The target was an arrestin-like N-terminal domain-containing protein from an unclassified Picosynechococcus. Its binding site combined a loop rich in nonpolar residues with neighbouring strands and charged side chains.

Target sequence: MIDLQLEQSQIALSHTLSGEFTWQPDNPDKEPKSAKVSMAWFTEGRGTRDYQTVVSQSIEPERLLKFRQRPFEFQLAVPYDAPLTYNGHMFRLMWEVEVRIVFPGIFRPKEKVTQIIQVVPH

Starting antibody Fv: VH: QVQLQQSGAEVKKPGESLKISCKGSGYTFTEDWFGWVRQMPGKGLEWMGIIFLGNSDTRYSPSFQGQVTISADKSISTAYMQWSSLKASDTAMYYCARIPSDYPRYVIDDDDLEIRIWGQGTMVTVSS VL: DIQMTQSPSTLSASVGDRVTITCRASQSVSGAVAWYQQKPGKAPKLLIYQARNLQSGVPSRFSGSESGTEFTLTISSLQPDDFATYYCQQEYELPLTFGQGTKLEIK

Predicted starting complex, target first:
């Protein structure tokens, strides 16, 4: 289980989003292969959903293991030229912050959490 | 919904050729391996080989190398397995299954990476 | 290649019994083991993934455990629908490999 806490749920372009997460492994006997905190936007509406990761921070598995059950602090910079949150009738553009921890195995097993955020003009 | 649909049952004689198919739908399979699994009557499951739909990279289990040909047509999300000359010992159920690849991925929904799906099976009977 | 050694080959049991099927990997697989149920003429159905995780829609009487390279599927109270053949499979690396299978028969 991952508990994700963001300092704010709304952020302007070019600003930095701060947050933290705590990780209690679903299976404490497994060691992670990789971990990442990222910010992405995606579309909802007609046709194929677009998904774009705009910024991410890789976390070394050894570091993640040292901080088990302790808050892991992170900061993500919102790009200047990223699209804004848009909630239209036929089309929405949404943003999320994701923490993803990946484990060994061909099926890429993972634990993850996401939180929706709003991205507004500067 | 995500599915693997296999071609219908086959009754053949020794020495005949055969090509069976596995078509994926409800998802873009070009970033996945399709694998073939044999199950002889009353026996266990055996991986025969895999093919990456995106570029037709094909890898055979050593026990099946040279015995079958695995191929794909990515434009219709379909994998094939083919015998040039069937033997009675080829009588078995043949399944296809999806396996995620280690190639770079561009999928919109990463949860699809954990999908374990199988085709319904193709029974092949080879007898005089 | 990673070998999966499954036991027993055949298991006779009655409705209501607790049954245990074991699979041993020839090397560490970091818990990347799946358990499948197969009924005659049907494709294998996923029960357990990553050694312990119950697949959605699978009854809670099924459970998985691990200790080192040894993996166990347990059915806590056997139901009539559970008479089938069970396979373990390692999912750690290619080539994927199955255990030999366990046929669970009504006593």
């Amino acid at each position: 289980m991952i508990d994700l806490q963001l300092e704010q749920s709304q952020i302007a372009l070019s600003h930095t989003l701060s947050g933290e997460f705590t990780w209690q492994p679903d299976n404490p006997d497994k060691e992670p292969k990789s971990a990442k905190v990222s910010m992405a936007w995606f579309t909802e509406g007609r046709g194929t959903r677009d998904y774009q990761t705009v910024v991410s921070q890789s976390i070394e598995p050894e570091r993640l293991l040292k901080f088990r059950q302790r808050p892991f602090e992170f900061q993500l910079a919102v790009p200047y030229d990223a699209p804004l949150t848009y909630n239209g009738h036929m089309f929405r553009l949404m943003w999320e912050v994701e923490v993803r921890i990946v484990f060994p195995g061909i099926f890429r097993p993972k634990e993850k959490v996401t939180q929706i955020i709003q991205v507004v003009p500067h | 919904q995500v599915q693997l649909q296999q071609s219908g049952a086959e009754v053949k004689k020794p020495g005949e050729s055969l090509k069976i198919s596995c078509k994926g739908s409800g998802y873009t399979f070009t970033e996945d391996w399709f694998g073939w699994v044999r199950q002889m009557p009353g026996k266990g499951l055996e991986w025969m080989g895999i093919i990456f739909l995106g570029n037709s990279d094909t890898r055979y289990s050593p026990s099946f190398q040279g015995q079958v040909t695995i191929s794909a047509d990515k434009s219709i999300s379909t994998a094939y397995m083919q015998w040039s000359s069937l033997k009675a010992s080829d009588t078995a159920m043949y399944y296809c299954a999806r396996i995620p690849s280690d190639y770079p991925r561009y999928v919109i929904d990463d949860d699809d990476l954990e999908i374990r799906i199988w085709g319904q099976g193709t029974m092949v009977t080879v007898s005089s | 290649d990673i070998q999966m050694t499954q036991s027993p080959s055949t298991l006779s049991a009655s409705v209501g019994d607790r049954v245990t099927i074991t699979c041993r990997a020839s090397q560490s697989v970091s818990g990347a083991v799946a358990w499948y149920q197969q009924k005659p003429g049907k494709a294998p159905k996923l029960l357990i993934y990553q050694a312990r995780n119950l697949q959605s829609g699978v009854p809670s009487r099924f459970s998985g455990s691990e200790s080192g390279t040894e993996f166990t599927l347990t059915i806590s109270s056997l139901q009539p629908d559970d008479f089938a053949t069970y396979y373990c499979q390692q999912e750690y690396e290619l080539p994927l490999t199955f255990g030999q299978g366990t046929k669970l028969e009504i006593k």

Numbering is sequential along each chain. At the start, the light chain gripped the target's P104–P109 loop, while CDR-H3 touched its F107 and Y51 and formed salt bridges with R100, K110 and K112. All structures and outcomes here were computed, not measured.

## Variant 1

With heavy-chain P100I and light-chain G31Q, computed binding went up. Heavy-chain position 100 lost its contact with target F107, and the new glutamine only grazed target N27 and K30. The pose shifted, however: heavy-chain W33 met F107, S101 hydrogen-bonded to its backbone, and E31 paired with target R108. These gains may have outweighed losses elsewhere. This became the working design.

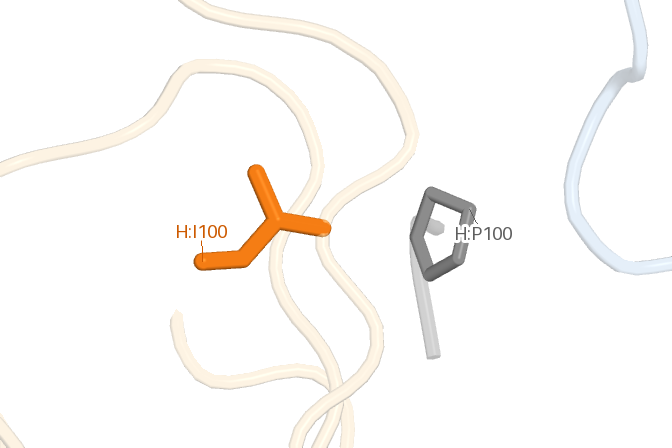
Heavy-chain P100I, with the old binder overlaid on the new pose and no target residue near enough to draw; close-ups show old side chains gray, new ones orange and target residues blue. Dashes in these pictures mark polar contacts in a single prediction; the description keeps to bonds found in a majority of the models.

## Variant 2

Light-chain E91I and L94R made the design much less likely to bind, by the model. In CDR-L3, E91 had lain against target F107 and shared a backbone hydrogen bond with I106, which L94 also touched. No reliable pose emerged. Arginine may have suited that nonpolar contact poorly.

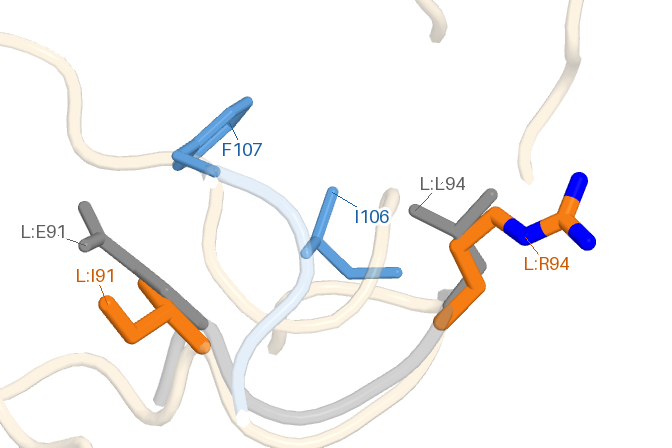
Light-chain E91I and L94R overlaid on the earlier pose, with target I106 and F107.

## Variant 3

Light-chain Q50K with Y92S ranked far lower. The original residues had rested on target P109 and P104 respectively, and the model could not place the variant confidently. Serine removed a ring well suited to covering proline, while lysine added positive charge near an already basic site.

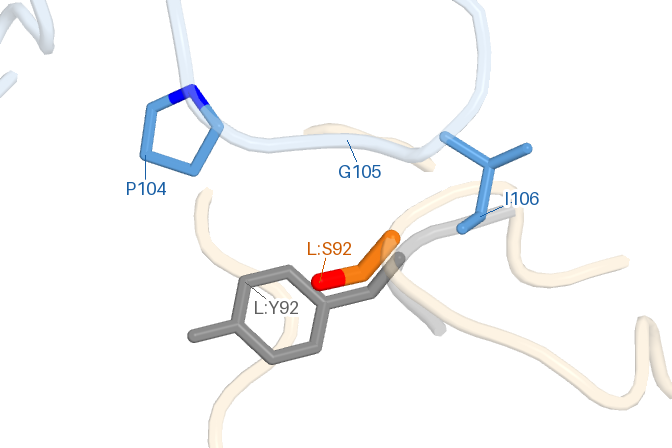
Light-chain Y92S overlaid on the earlier pose, with target P104, G105 and I106.

## Variant 4

The modelled interface deteriorated with heavy-chain E31D and Y106P. In a shifted pose, D31 lacked glutamate's salt bridges to target R108 and K110. Tyrosine had spread across target F42, E44 and R49, whereas proline only brushed R49. New contacts elsewhere apparently did not compensate.

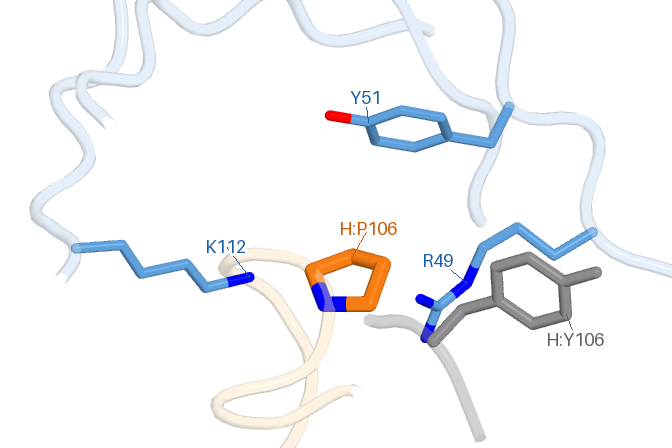
Heavy-chain Y106P, with the old binder overlaid on the new pose, near target R49, Y51 and K112.

## Variant 5

Heavy-chain D102F and R105Y, both in CDR-H3, were expected to hurt badly. D102 had formed salt bridges with target R100 and K112, and R105 had hydrogen-bonded to target T114. Phenylalanine cannot supply that charge pairing, which may explain why no dependable pose was found.

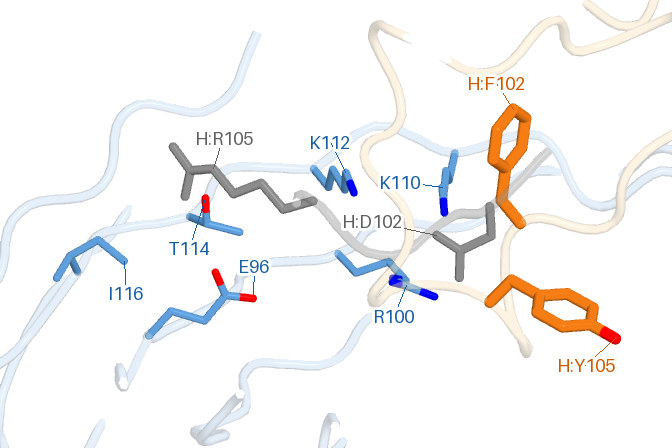
Heavy-chain D102F and R105Y with target E96, R100, K110, K112, T114 and I116.

## Variant 6

Heavy-chain Y106W and light-chain Y92F left computed binding about the same. Tryptophan still covered target F42, E44 and R49, and phenylalanine still met target P104. Aromatic rings seemed sufficient at both positions, without the tyrosine hydroxyls. The working design stayed unchanged.

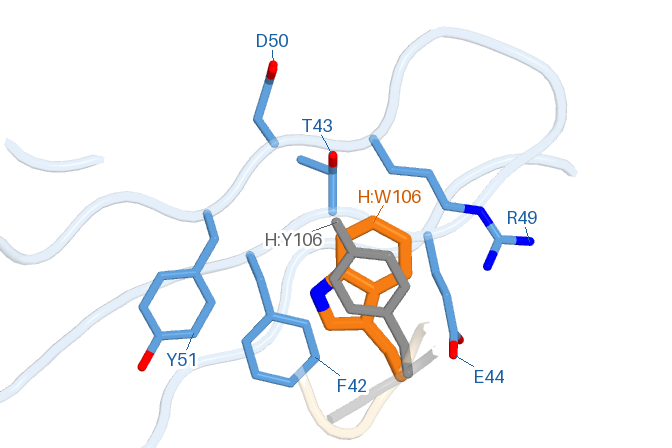
Heavy-chain Y106W beside target F42, T43, E44, R49, D50 and Y51.

## Variant 7

After heavy-chain W33P and light-chain L96Y, computed binding went down sharply. Both original residues had pressed against target F107, and the variant's placement was uncertain. Proline removed a broad contact surface, while tyrosine may have crowded the same pocket.

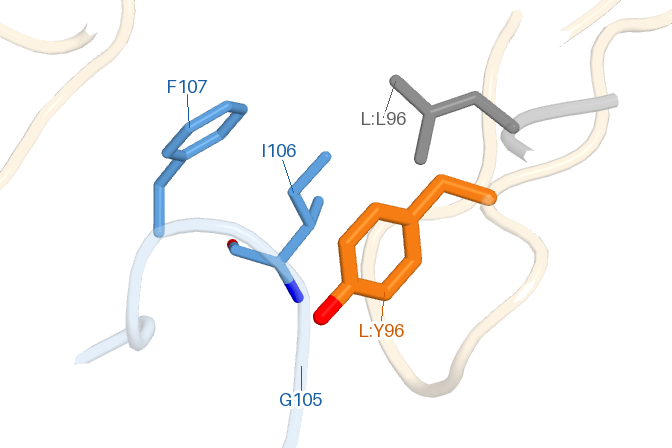
Light-chain L96Y with target G105, I106 and F107.

## Variant 8

Heavy-chain L113G, together with the light-chain reversion Q31G, ranked much lower. L113 had leaned on target E111 and K112, while Q31 had only skimmed N27 and K30. No convincing pose remained. Glycine may have loosened CDR-H3, though the reversion could also have mattered.

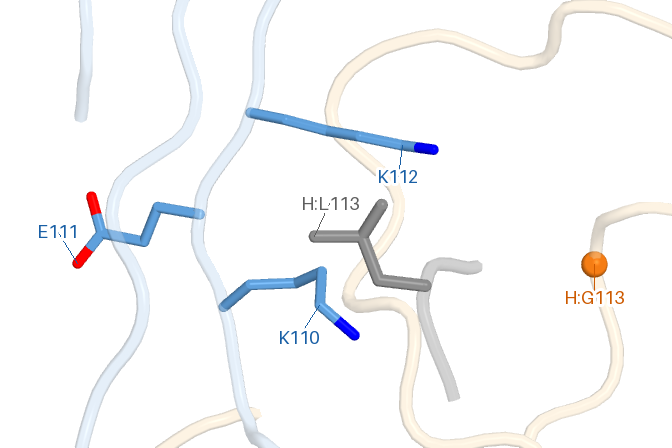
Heavy-chain L113G overlaid on the earlier pose, with target K110, E111 and K112.

## Variant 9

Heavy-chain E31Q and D102E greatly worsened the modelled interface. Neutral Q31 lost the salt bridges to target R108 and K110. The longer E102 kept target R100 but lost K112, and heavy-chain S101 lost its bond to target F107. Both charge and reach may have mattered.

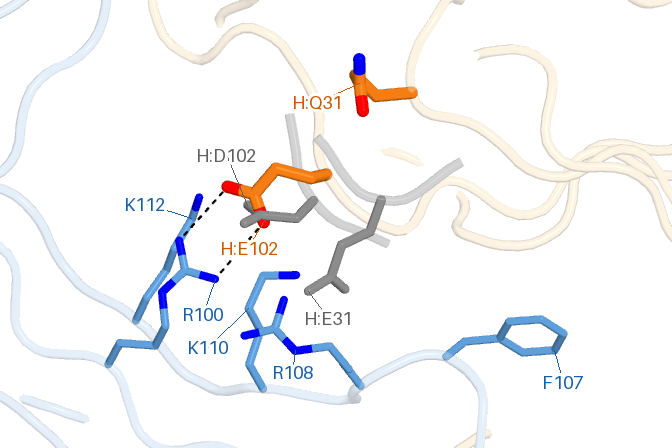
Heavy-chain D102E and E31Q with target R100, F107, R108, K110 and K112.

## Variant 10

Heavy-chain E31D and light-chain E91D made the design more likely to bind, by the model. D31 kept the salt bridges to target R108 and K110, and D91 preserved the contacts with target I106 and F107. Heavy-chain I50 and R116 also closed on F107, perhaps reflecting a snugger fit. D31's lost bridges in variant 4 therefore seemed to depend on context. Both replacements entered the working design.

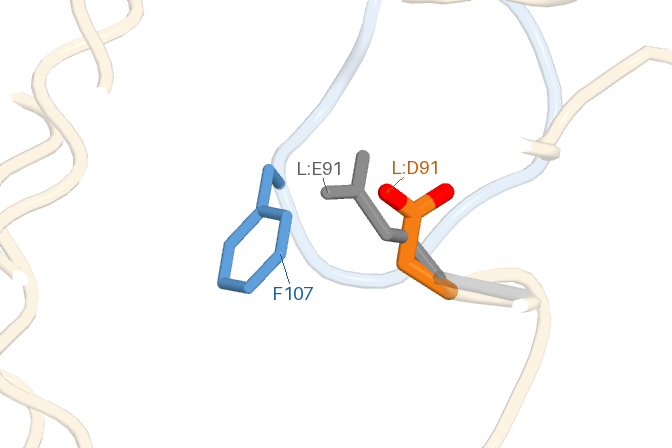
Light-chain E91D beside target F107.

## Variant 11

Computed binding fell steeply with heavy-chain Y106L and light-chain S30A. Tyrosine had been covering target F42, R49 and Y51, but leucine found no stable contact. Alanine still touched target P104, as serine had, so the missing ring was the likelier cause.

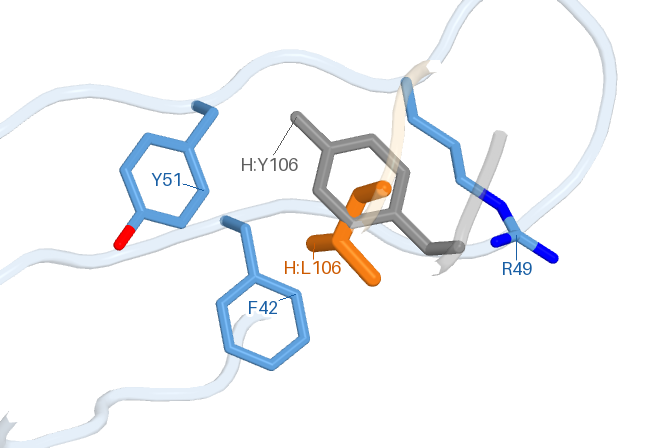
Heavy-chain Y106L, with the old binder overlaid on the new pose, near target F42, R49 and Y51.

## Variant 12

Heavy-chain L113T and light-chain L96M ranked far lower. Threonine lost leucine's faint contact with target K110, while methionine kept target I106 and F107. Elsewhere, heavy-chain D31 lost target R108 and heavy-chain R116 left F107. The small local changes did not readily explain so large a drop.

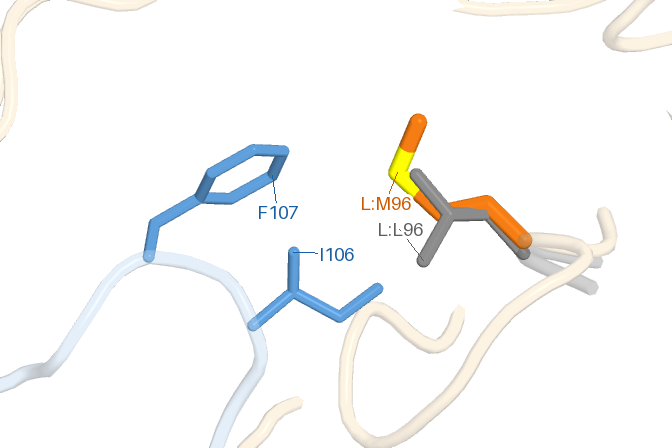
Light-chain L96M against target I106 and F107.

## Variant 13

Heavy-chain D102W with light-chain E93D was expected to hurt considerably. D102 had paired with target R100, whereas E93 had scarcely reached target I106. The model settled on no clear pose, plausibly because a bulky neutral ring had displaced the acid.

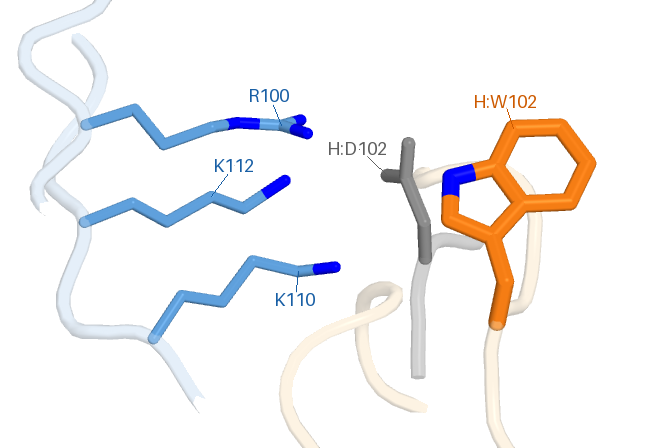
Heavy-chain D102W with target R100, K110 and K112.

## Variant 14

The modelled interface deteriorated severely with heavy-chain S101Y and Y106D. Serine had hydrogen-bonded to target F107 and K110, but Y101 merely lay against target R108. D106 retained target Y51 while losing F42 and R49. Both changes probably cost useful contacts.

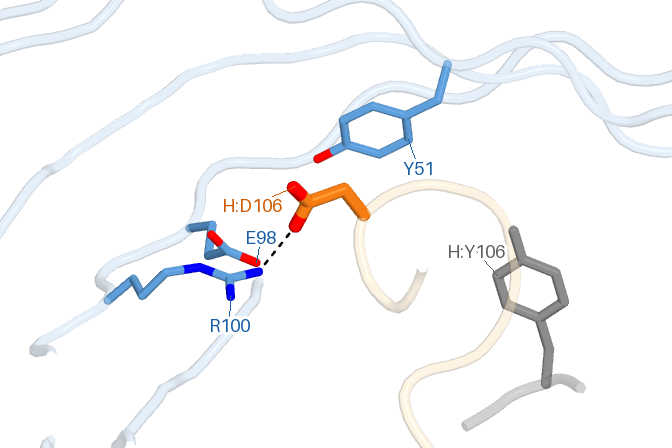
Heavy-chain Y106D, with the old binder overlaid on the new pose, near target Y51, E98 and R100.

## Variant 15

Heavy-chain D102S and light-chain L94F left the design far less likely to bind, by the model. The originals had engaged target R100 and I106 respectively, and the new pose was unreliable. Serine removed the charge without adding bulk, while phenylalanine may have crowded I106.

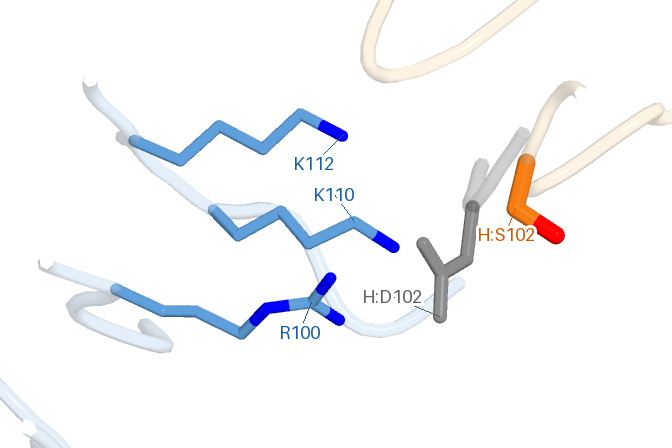
Heavy-chain D102S with target R100, K110 and K112.

## Variant 16

With heavy-chain Y103R and light-chain Y92W, computed binding dropped heavily. Y103 had just reached target K112, and Y92 had covered target P104. No trustworthy pose appeared. Arginine may have been repelled by the lysine, or tryptophan may have been too large.

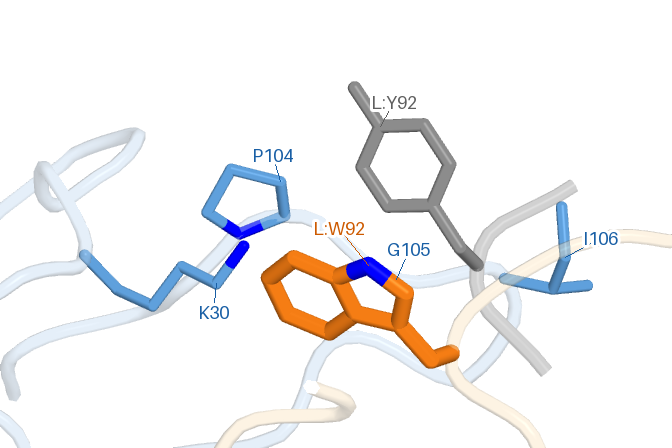
Light-chain Y92W with target K30, P104, G105 and I106.

## What the predictions favor

Variant 10 was the best design, carrying heavy-chain E31D and P100I with light-chain G31Q and E91D. It ranked far above the start, with moderate confidence in its predicted interface.

Final sequence: VH: QVQLQQSGAEVKKPGESLKISCKGSGYTFTDDWFGWVRQMPGKGLEWMGIIFLGNSDTRYSPSFQGQVTISADKSISTAYMQWSSLKASDTAMYYCARIISDYPRYVIDDDDLEIRIWGQGTMVTVSS VL: DIQMTQSPSTLSASVGDRVTITCRASQSVSQAVAWYQQKPGKAPKLLIYQARNLQSGVPSRFSGSESGTEFTLTISSLQPDDFATYYCQQDYELPLTFGQGTKLEIK

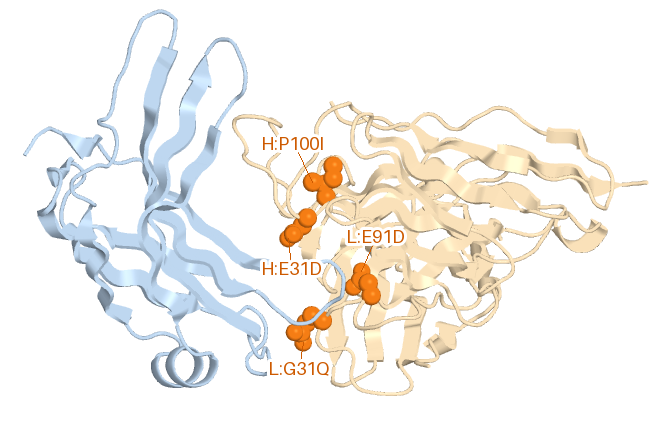
The final complex, with the target pale blue, the binder pale orange and side chains differing from the start as orange spheres.

Because replacements came in pairs, preferences at single positions remain inferences. The predictions favored enclosing target I106 and F107 with nonpolar side chains: heavy-chain W33, I50 and I99, and light-chain L94 and L96. Light-chain D91 and the small heavy-chain S101 added hydrogen bonds to that loop's backbone.

Around this core, they favored aspartate at heavy-chain 31, facing target R108 and K110, and at heavy-chain 102, facing target R100. They also favored tyrosine or tryptophan at heavy-chain 106, over target F42 and R49, and tyrosine or phenylalanine at light-chain 92, over target P104. The modelled results argued against neutralizing those acids, lengthening heavy-chain D102, removing those rings, shrinking heavy-chain L113, or adding bulk or positive charge around the target's loop.